Editing a nanobody against the Mementomorivirus head-to-tail stopper

An arginine, long and positively charged, stood out on one strand of the target, the head-to-tail stopper protein of Mementomorivirus. The surrounding site mixed hydrophobic strand residues with polar and acidic loops. Every structure and outcome described here was predicted by computer, and none was tested experimentally.

Target sequence: MSAWSGTIAVEGRPTDDGRMLMPGRITWPDLPMPLREPDHGEEIGTVQTITREGDLLRATGTWNEAPEEIGLAINILGGESQFATDGAVMVVTGGRIAGVYTSENPAWPEARMDPTEPTT

Starting nanobody: EVQLVESGGGLVQPGGSLRLSCAASGFTISSYIMAWFRQAPGKEREGVSGIETGFGITYYADSVKGRFTISSDNAKNTVYLQMNSLRPEDTAVYYCARAEIIFGDFSNPGYYDYWGKGTLVTVSS

Co-folded model of the target and the binder:
Amino acid sequence: MSAWSGTIAVEGRPTDDGRMLMPGRITWPDLPMPLREPDHGEEIGTVQTITREGDLLRATGTWNEAPEEIGLAINILGGESQFATDGAVMVVTGGRIAGVYTSENPAWPEARMDPTEPTT
Amino acid sequence: EVQLVESGGGLVQPGGSLRLSCAASGFTISSYIMAWFRQAPGKEREGVSGIETGFGITYYADSVKGRFTISSDNAKNTVYLQMNSLRPEDTAVYYCARAEIIFGDFSNPGYYDYWGKGTLVTVSS
């Protein structure tokens, strides 16, 4: 019912746990796909579009049940390997988004639903 | 059919060691994140350690860092958890679980699509 928009990933910037998405390399399936909650993996909405805007992967969709958290997370199927270039970071050089989840601890601070804004 | 079978649990004194095994069948672990979770009576299931088996990247909960070591033997399709310096608060049922690569808090159980039955670890005098 309710629409959402937000950022699901940030390419080219390492996570706190030492992983990074190489810009321009990951893909996603034909949409729509489910939006899921993290505790049980239950579908709580949909992801309807994904677009690359600079370093951000931006998404839109709907949710059926108000999410408890506004952070967003993804998982990647078939990730292609990388070496730690300087020994500190695993670089994901390919793969396909397999799921999108709400999250209380997103991998990037930007990875979250957009705030609700007044309509003019 | 995907199956995960844990073994190696038991009763051990504080300061002791145990090694848990998770034998996987029906898929190849090298393409997945494999993780150990634990659940003590009356508590929520919590993430303990994880391994991205294709790249060898490991993760640990703060409460077990330096004491527990996760590893895999991809040829045997098996993941291990070496638990040293065990404490009474480590008492729990330990579960093996599988997920695709996660960019998010991989300790959340909802990311994992298959789970073992669990193996009990009791740390007591």

Residues are numbered sequentially along each chain, without an antibody numbering scheme. Each mutant was made from the best design so far, the incumbent, and compared with it. The starting nanobody had no reliably placed pose on the target.

1. The first mutant was F103→H/Y111→S, replacing two aromatic residues in the binder's CDR3 loop, neither with dependable contacts. It underperformed in silico. Its pose was also uncertain, so no contact could explain the drop.

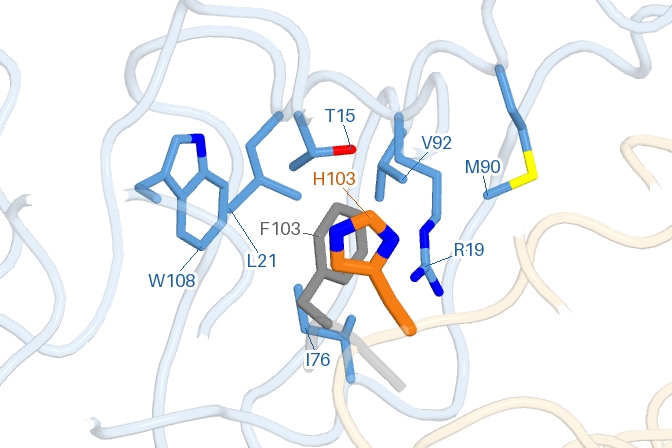
F103→H near target R19, L21, I76 and W108, with the old side chain gray, the new one orange and target residues blue. In every panel, a dashed line is a polar contact in that particular model; the discussion ignores those that don't recur across predictions.

2. Y59→E/Y111→I put an acid in CDR2 and a branched hydrocarbon in CDR3, in place of tyrosines with no established partners. Computed binding went down. The nanobody still lacked a trustworthy placement, leaving the cause open.

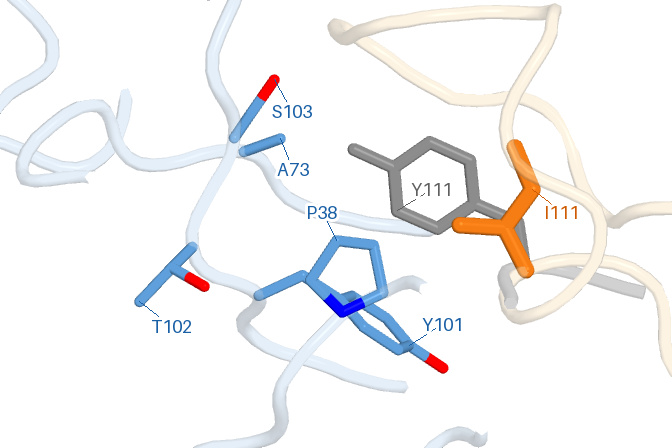
Y111→I near target P38, A73, Y101 and S103.

3. F103→L/Y111→D returned to the two CDR3 aromatics, whose partners remained unknown. The modelled interaction got weaker, again without a convincing pose to interpret. The starting design remained the incumbent.

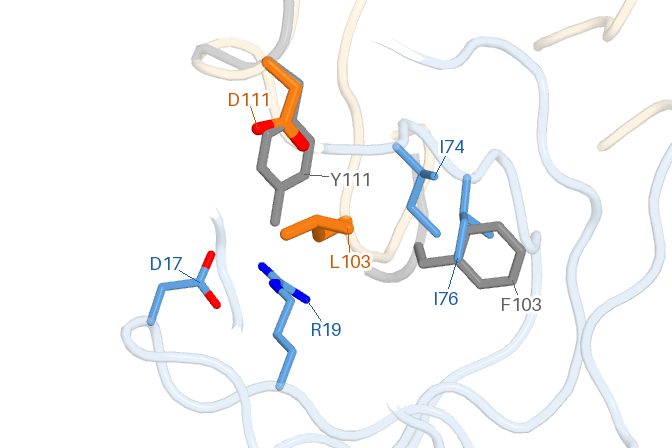
F103→L/Y111→D near target D17, R19, I74 and I76, with the old binder laid onto the new pose.

4. Y59→R/N108→S changed a CDR2 tyrosine and a CDR3 asparagine, neither yet located against the target. This mutant outperformed the start in silico and became the incumbent. A credible pose emerged, with binder R59 forming a salt bridge to target D17, although it also lay near the like-charged R19. Binder S108 rested on target P38. Either the charge pair or the smaller loop residue could have helped settle the nanobody.

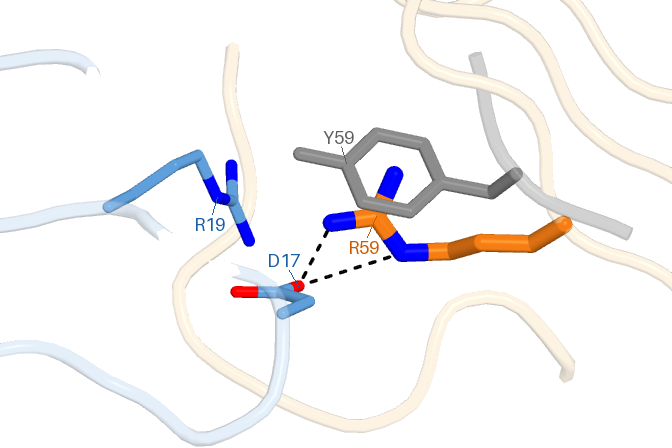
Y59→R beside target D17 and R19.

5. G54→R/D105→G altered a CDR2 glycine without a consistent partner and a CDR3 aspartate that touched and hydrogen-bonded to target N105. Computed binding was essentially unchanged, and the incumbent stayed. R54 found no lasting contact, while G105 met target N105 through a backbone-to-backbone hydrogen bond. Binder Y111 gained a hydrogen bond to target S103, but binder E52 lost its salt bridge to target R19. The gains and losses may have cancelled.

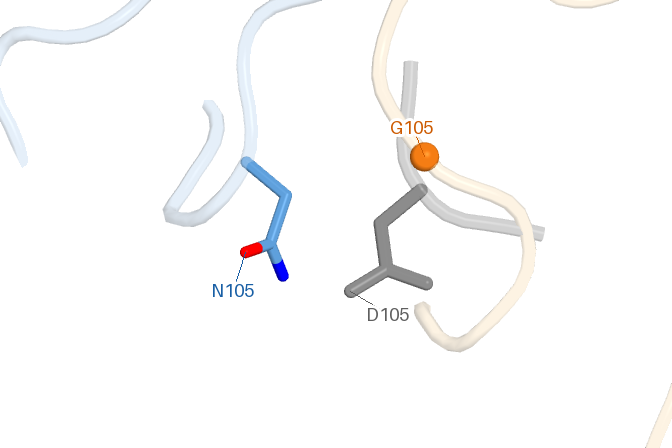
D105→G beside target N105.

6. Both edits in E100→L/G104→W fell in CDR3, where E100 lay against target I76 and L77, and G104 grazed A73, N105 and A107. The mutant underperformed in silico, and its pose became unreliable. Tryptophan may have been too bulky for a place held by glycine, though the leucine could not be cleared.

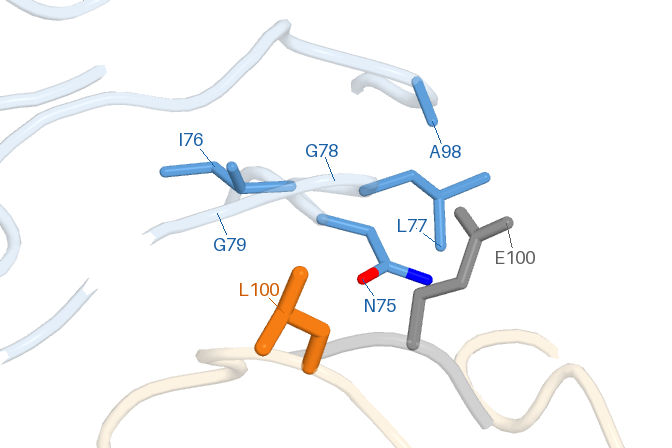
E100→L near target N75, I76, L77 and A98.

7. R59→H/I102→Q replaced the arginine paired with target D17 and a CDR3 isoleucine whose backbone hydrogen-bonded to target R19. The modelled interaction weakened. With no dependable pose remaining, the loss of charge at 59 could not be separated from the added polarity at 102.

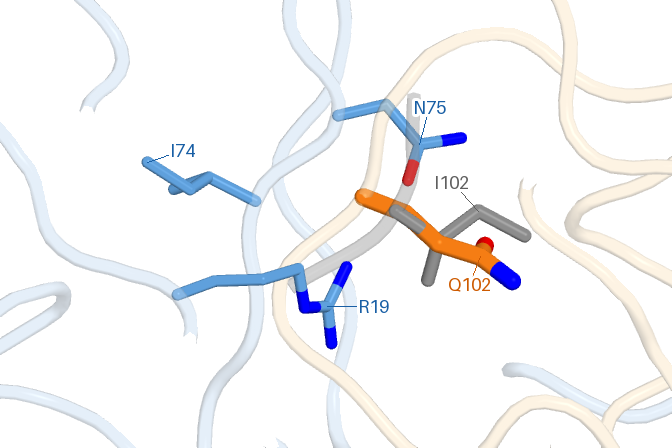
I102→Q near target R19, I74 and N75.

8. I33→D/G54→R introduced opposite charges in CDR1 and CDR2, at positions that had no persistent target contact. Computed binding rose sharply, and both edits were carried forward. Binder D33 formed a salt bridge with target R19, replacing the one from binder E52, while R54 only brushed target G79 and S81. In CDR3, E100 reached target N75, F103 reached M20, and D105 gained a backbone hydrogen bond with N105. Since G54→R had brought no net gain in mutant 5, the aspartate was the likelier contributor, although it was never tried alone.

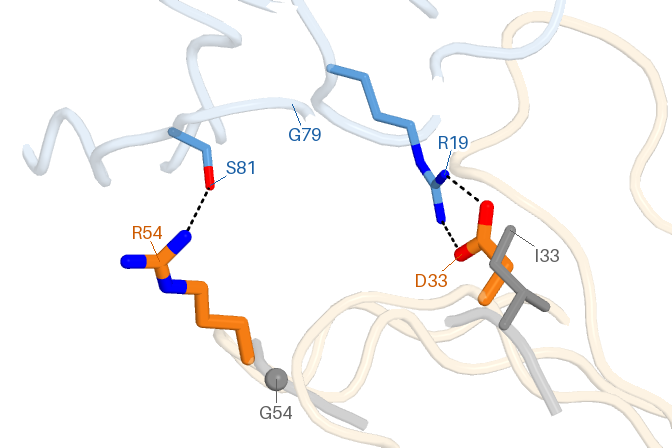
I33→D/G54→R with target R19, G79 and S81.

9. The next mutant was F103→Y/P109→E, both in CDR3. F103 nestled among target T15, R19, M20, L21, I76, V92 and W108, with a backbone hydrogen bond to I74, while P109 skimmed P38 and D39. The mutant underperformed in silico. Y103 kept the backbone bond and reached target A107 but lost M20 and V92, and the binder's D33 no longer paired with target R19. A hydroxyl probably suited this largely hydrophobic pocket poorly, and E109, though only lightly in contact, brought an acid near the acidic target D39.

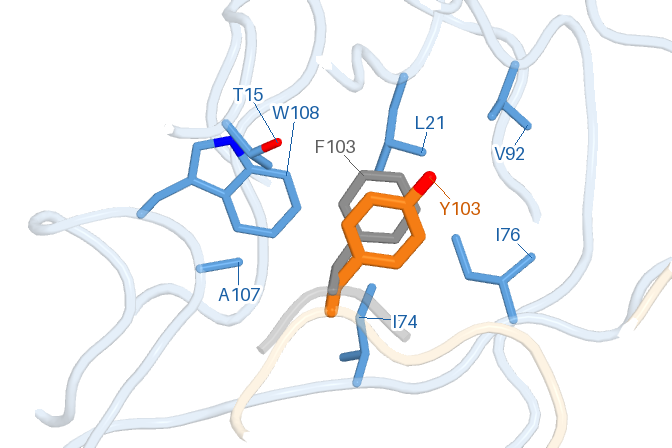
F103→Y among target T15, L21, I74, I76, V92 and W108.

10. R59→H/F103→W exchanged the partner of target D17 and enlarged the ring in the pocket. The modelled interaction became much weaker. H59 touched D17 without a salt bridge, while W103 kept all of phenylalanine's neighbors and added packing on target I74. Elsewhere, binder D33 lost its bridge to target R19, E52 left M90, and Y111 left A73. The larger ring may have shifted the rest of the binder, but the histidine was an equally open suspect.

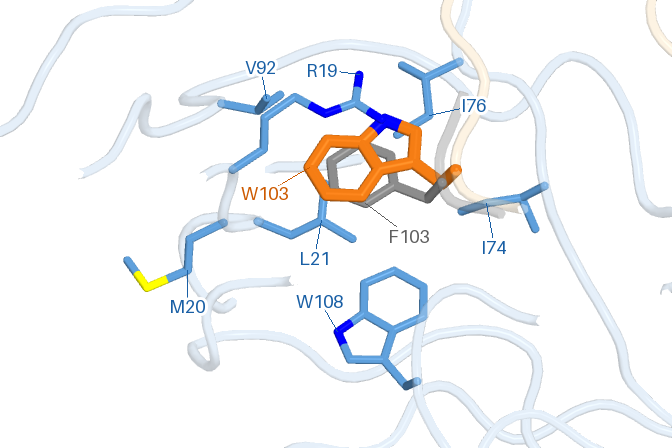
F103→W among target R19, M20, L21, I76, V92 and W108.

11. I101→D/F103→L changed the pocket phenylalanine and a nearby CDR3 isoleucine, whose backbone hydrogen-bonded to that of target I76. Computed binding fell steeply. D101 kept that bond and gained a salt bridge with target R19, but binder I102 lost its backbone bond to the same arginine. L103 packed only against target R19, I74 and W108. Leucine probably left the pocket underfilled, and the extra salt bridge did not rescue the mutant.

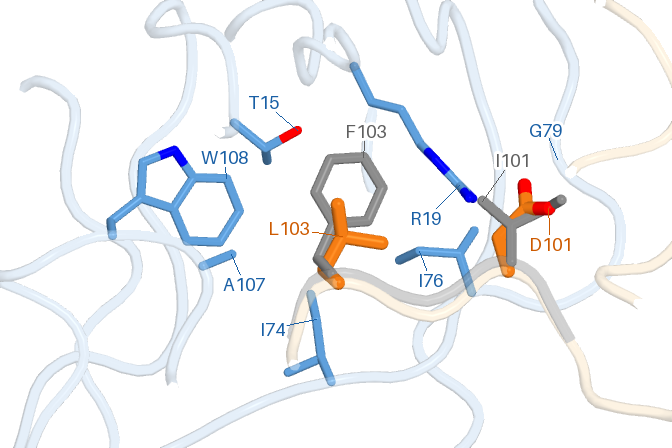
F103→L/I101→D near target R19, I74, I76 and W108.

12. D33→F/G110→E replaced the acid paired with target R19 and a CDR3 glycine that made a backbone hydrogen bond with target P38. This mutant badly underperformed in silico and had no reliable pose. Phenylalanine could not supply a salt bridge, and glutamate may have strained the loop or been repelled by target E37 and D39. Either explanation was plausible.

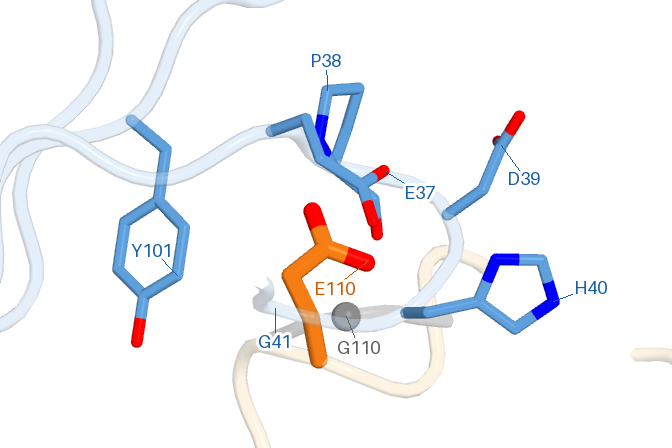
G110→E near target E37, P38, D39 and H40.

13. R59→H/F103→Y combined two edits seen before, at the binder's contact with target D17 and in the pocket. The modelled interaction was far weaker. H59 again touched D17 without a bridge, Y103 lost target T15, M20 and V92, and binder I57 came off target M90. Both tyrosine mutants had now given up M20 and V92, suggesting a poorer fit for the hydroxylated ring, though histidine may have added to the cost.

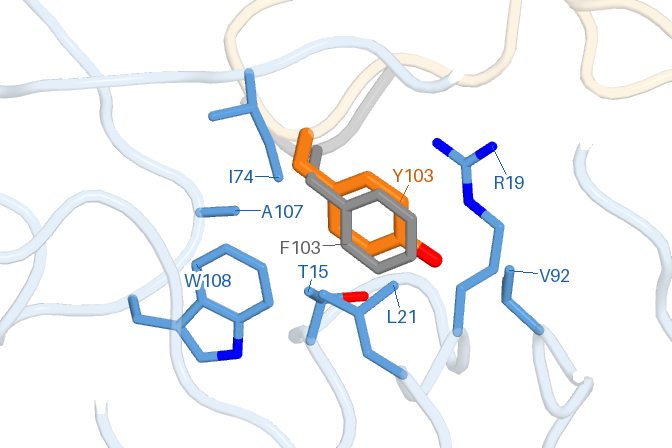
F103→Y among target T15, R19, L21, I74, V92 and W108.

14. In F55→K/I101→T, the old CDR2 phenylalanine lay across target S81, Q82, F83 and M90, and the isoleucine made its backbone bond with I76. Computed binding dropped a long way. T101 preserved that bond. K55 kept target F83 and M90, touched A88 and hydrogen-bonded to the backbone of G87, but it left S81 and Q82, and binder I57 lost M90. A flexible, charged chain probably covered this patch less well than a flat ring, and the more polar threonine may also have mattered.

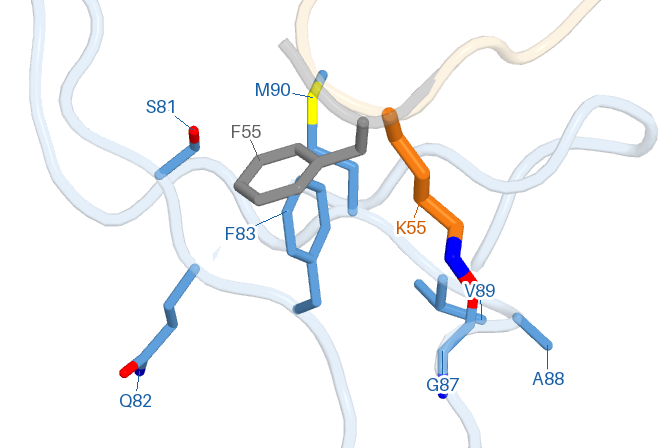
F55→K near target S81, Q82, F83, G87, A88 and M90.

15. D33→E/E52→K lengthened the acid paired with target R19 and reversed the charge of a CDR2 residue resting on target M90. The mutant underperformed by a wide margin in silico. E33 kept the salt bridge, and K52 made another with target D17, but the lysine also sat close to the positive R19. Binder E100 lost target N75, and F103 lost M20. Repulsion from R19, or a shift imposed by the longer acid, may have outweighed the new pairing.

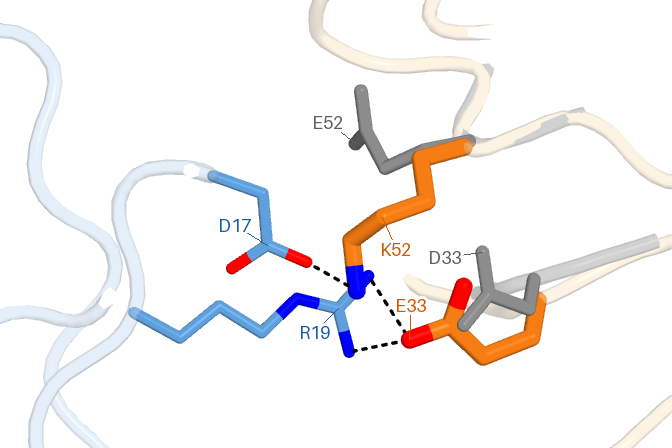
D33→E/E52→K beside target D17 and R19, with the old binder laid onto the new pose.

16. R59→P/E100→D replaced the arginine that bridged to target D17 near R19 and shortened the glutamate lying on target N75 and L77. The modelled interaction got stronger, making this the incumbent. P59 had no regular partner, but binder I57 now packed on target D17 and R19, and D100 added I76 and A98 to its neighbors. The shorter acid may have seated CDR3 more snugly. The bridge from position 59 was evidently dispensable here, so its loss alone was an incomplete explanation for the histidine mutants.

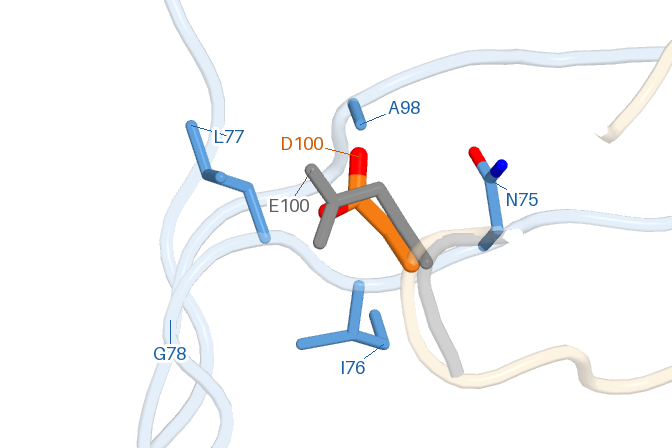
E100→D among target N75, I76, L77 and A98.

17. D33→L/F55→L put leucines in place of the acid paired with target R19 and the ring covering target S81, Q82, F83 and M90. Computed binding went down heavily. L33 held no contact, L55 touched only target R19 and M90, and binder E52 and I57 both left M90. New hydrogen bonds from binder D100 to the backbone of target G78 and G79 did not compensate. Losing the charge pair and shrinking the ring probably both hurt, though their shares were unknown.

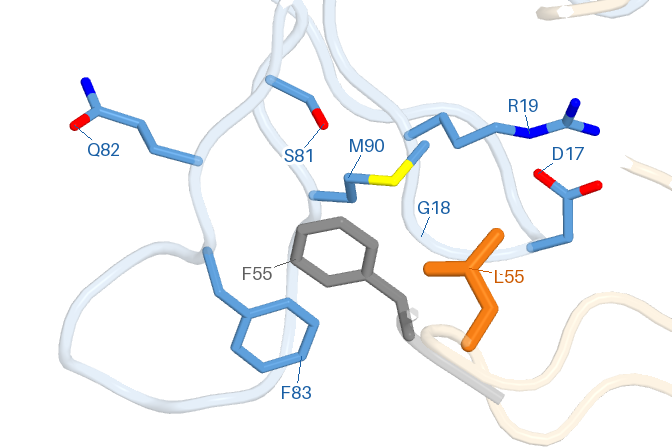
F55→L near target R19, S81, Q82, F83 and M90.

The best design was mutant 16, carrying I33→D/G54→R/Y59→P/E100→D/N108→S relative to the start. It far outperformed the starting nanobody in silico, and its interface was predicted with confidence.

Final nanobody: EVQLVESGGGLVQPGGSLRLSCAASGFTISSYDMAWFRQAPGKEREGVSGIETRFGITPYADSVKGRFTISSDNAKNTVYLQMNSLRPEDTAVYYCARADIIFGDFSSPGYYDYWGKGTLVTVSS

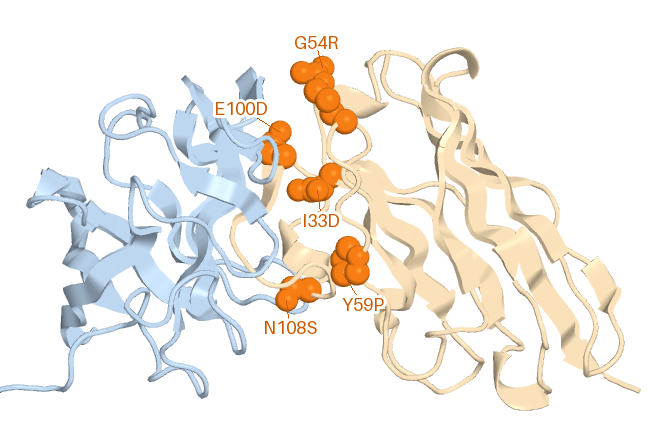
The whole final complex, with the target pale blue, the binder pale orange and the side chains that differ from the start as orange spheres.

The predictions favored a binder with aspartate at 33 to pair with target R19, phenylalanine at 103 to fill the pocket around M20, L21, I76, V92 and W108, and another phenylalanine at 55 across S81, Q82, F83 and M90. Binder E52, I57 and I101 added packing on M90. CDR3 also gripped through its backbone, with binder positions 101, 102, 103 and 110 hydrogen-bonded to target I76, R19, I74 and P38, respectively. Around that core, the predictions favored a short acid at 100 beside target N75 to L77, a small S108 against P38, and Y111 on A73 and Y101. Position 59 did not need a target contact.

Because edits always came in pairs, the cautions for single positions were inferences. The predictions argued against removing the acid at 33, replacing either phenylalanine, adding polarity at 101 or 102, putting large side chains in place of the glycines at 104 and 110, or placing lysine at 52 beside target R19. They also gave no support to extra salt bridges gained at the expense of packing.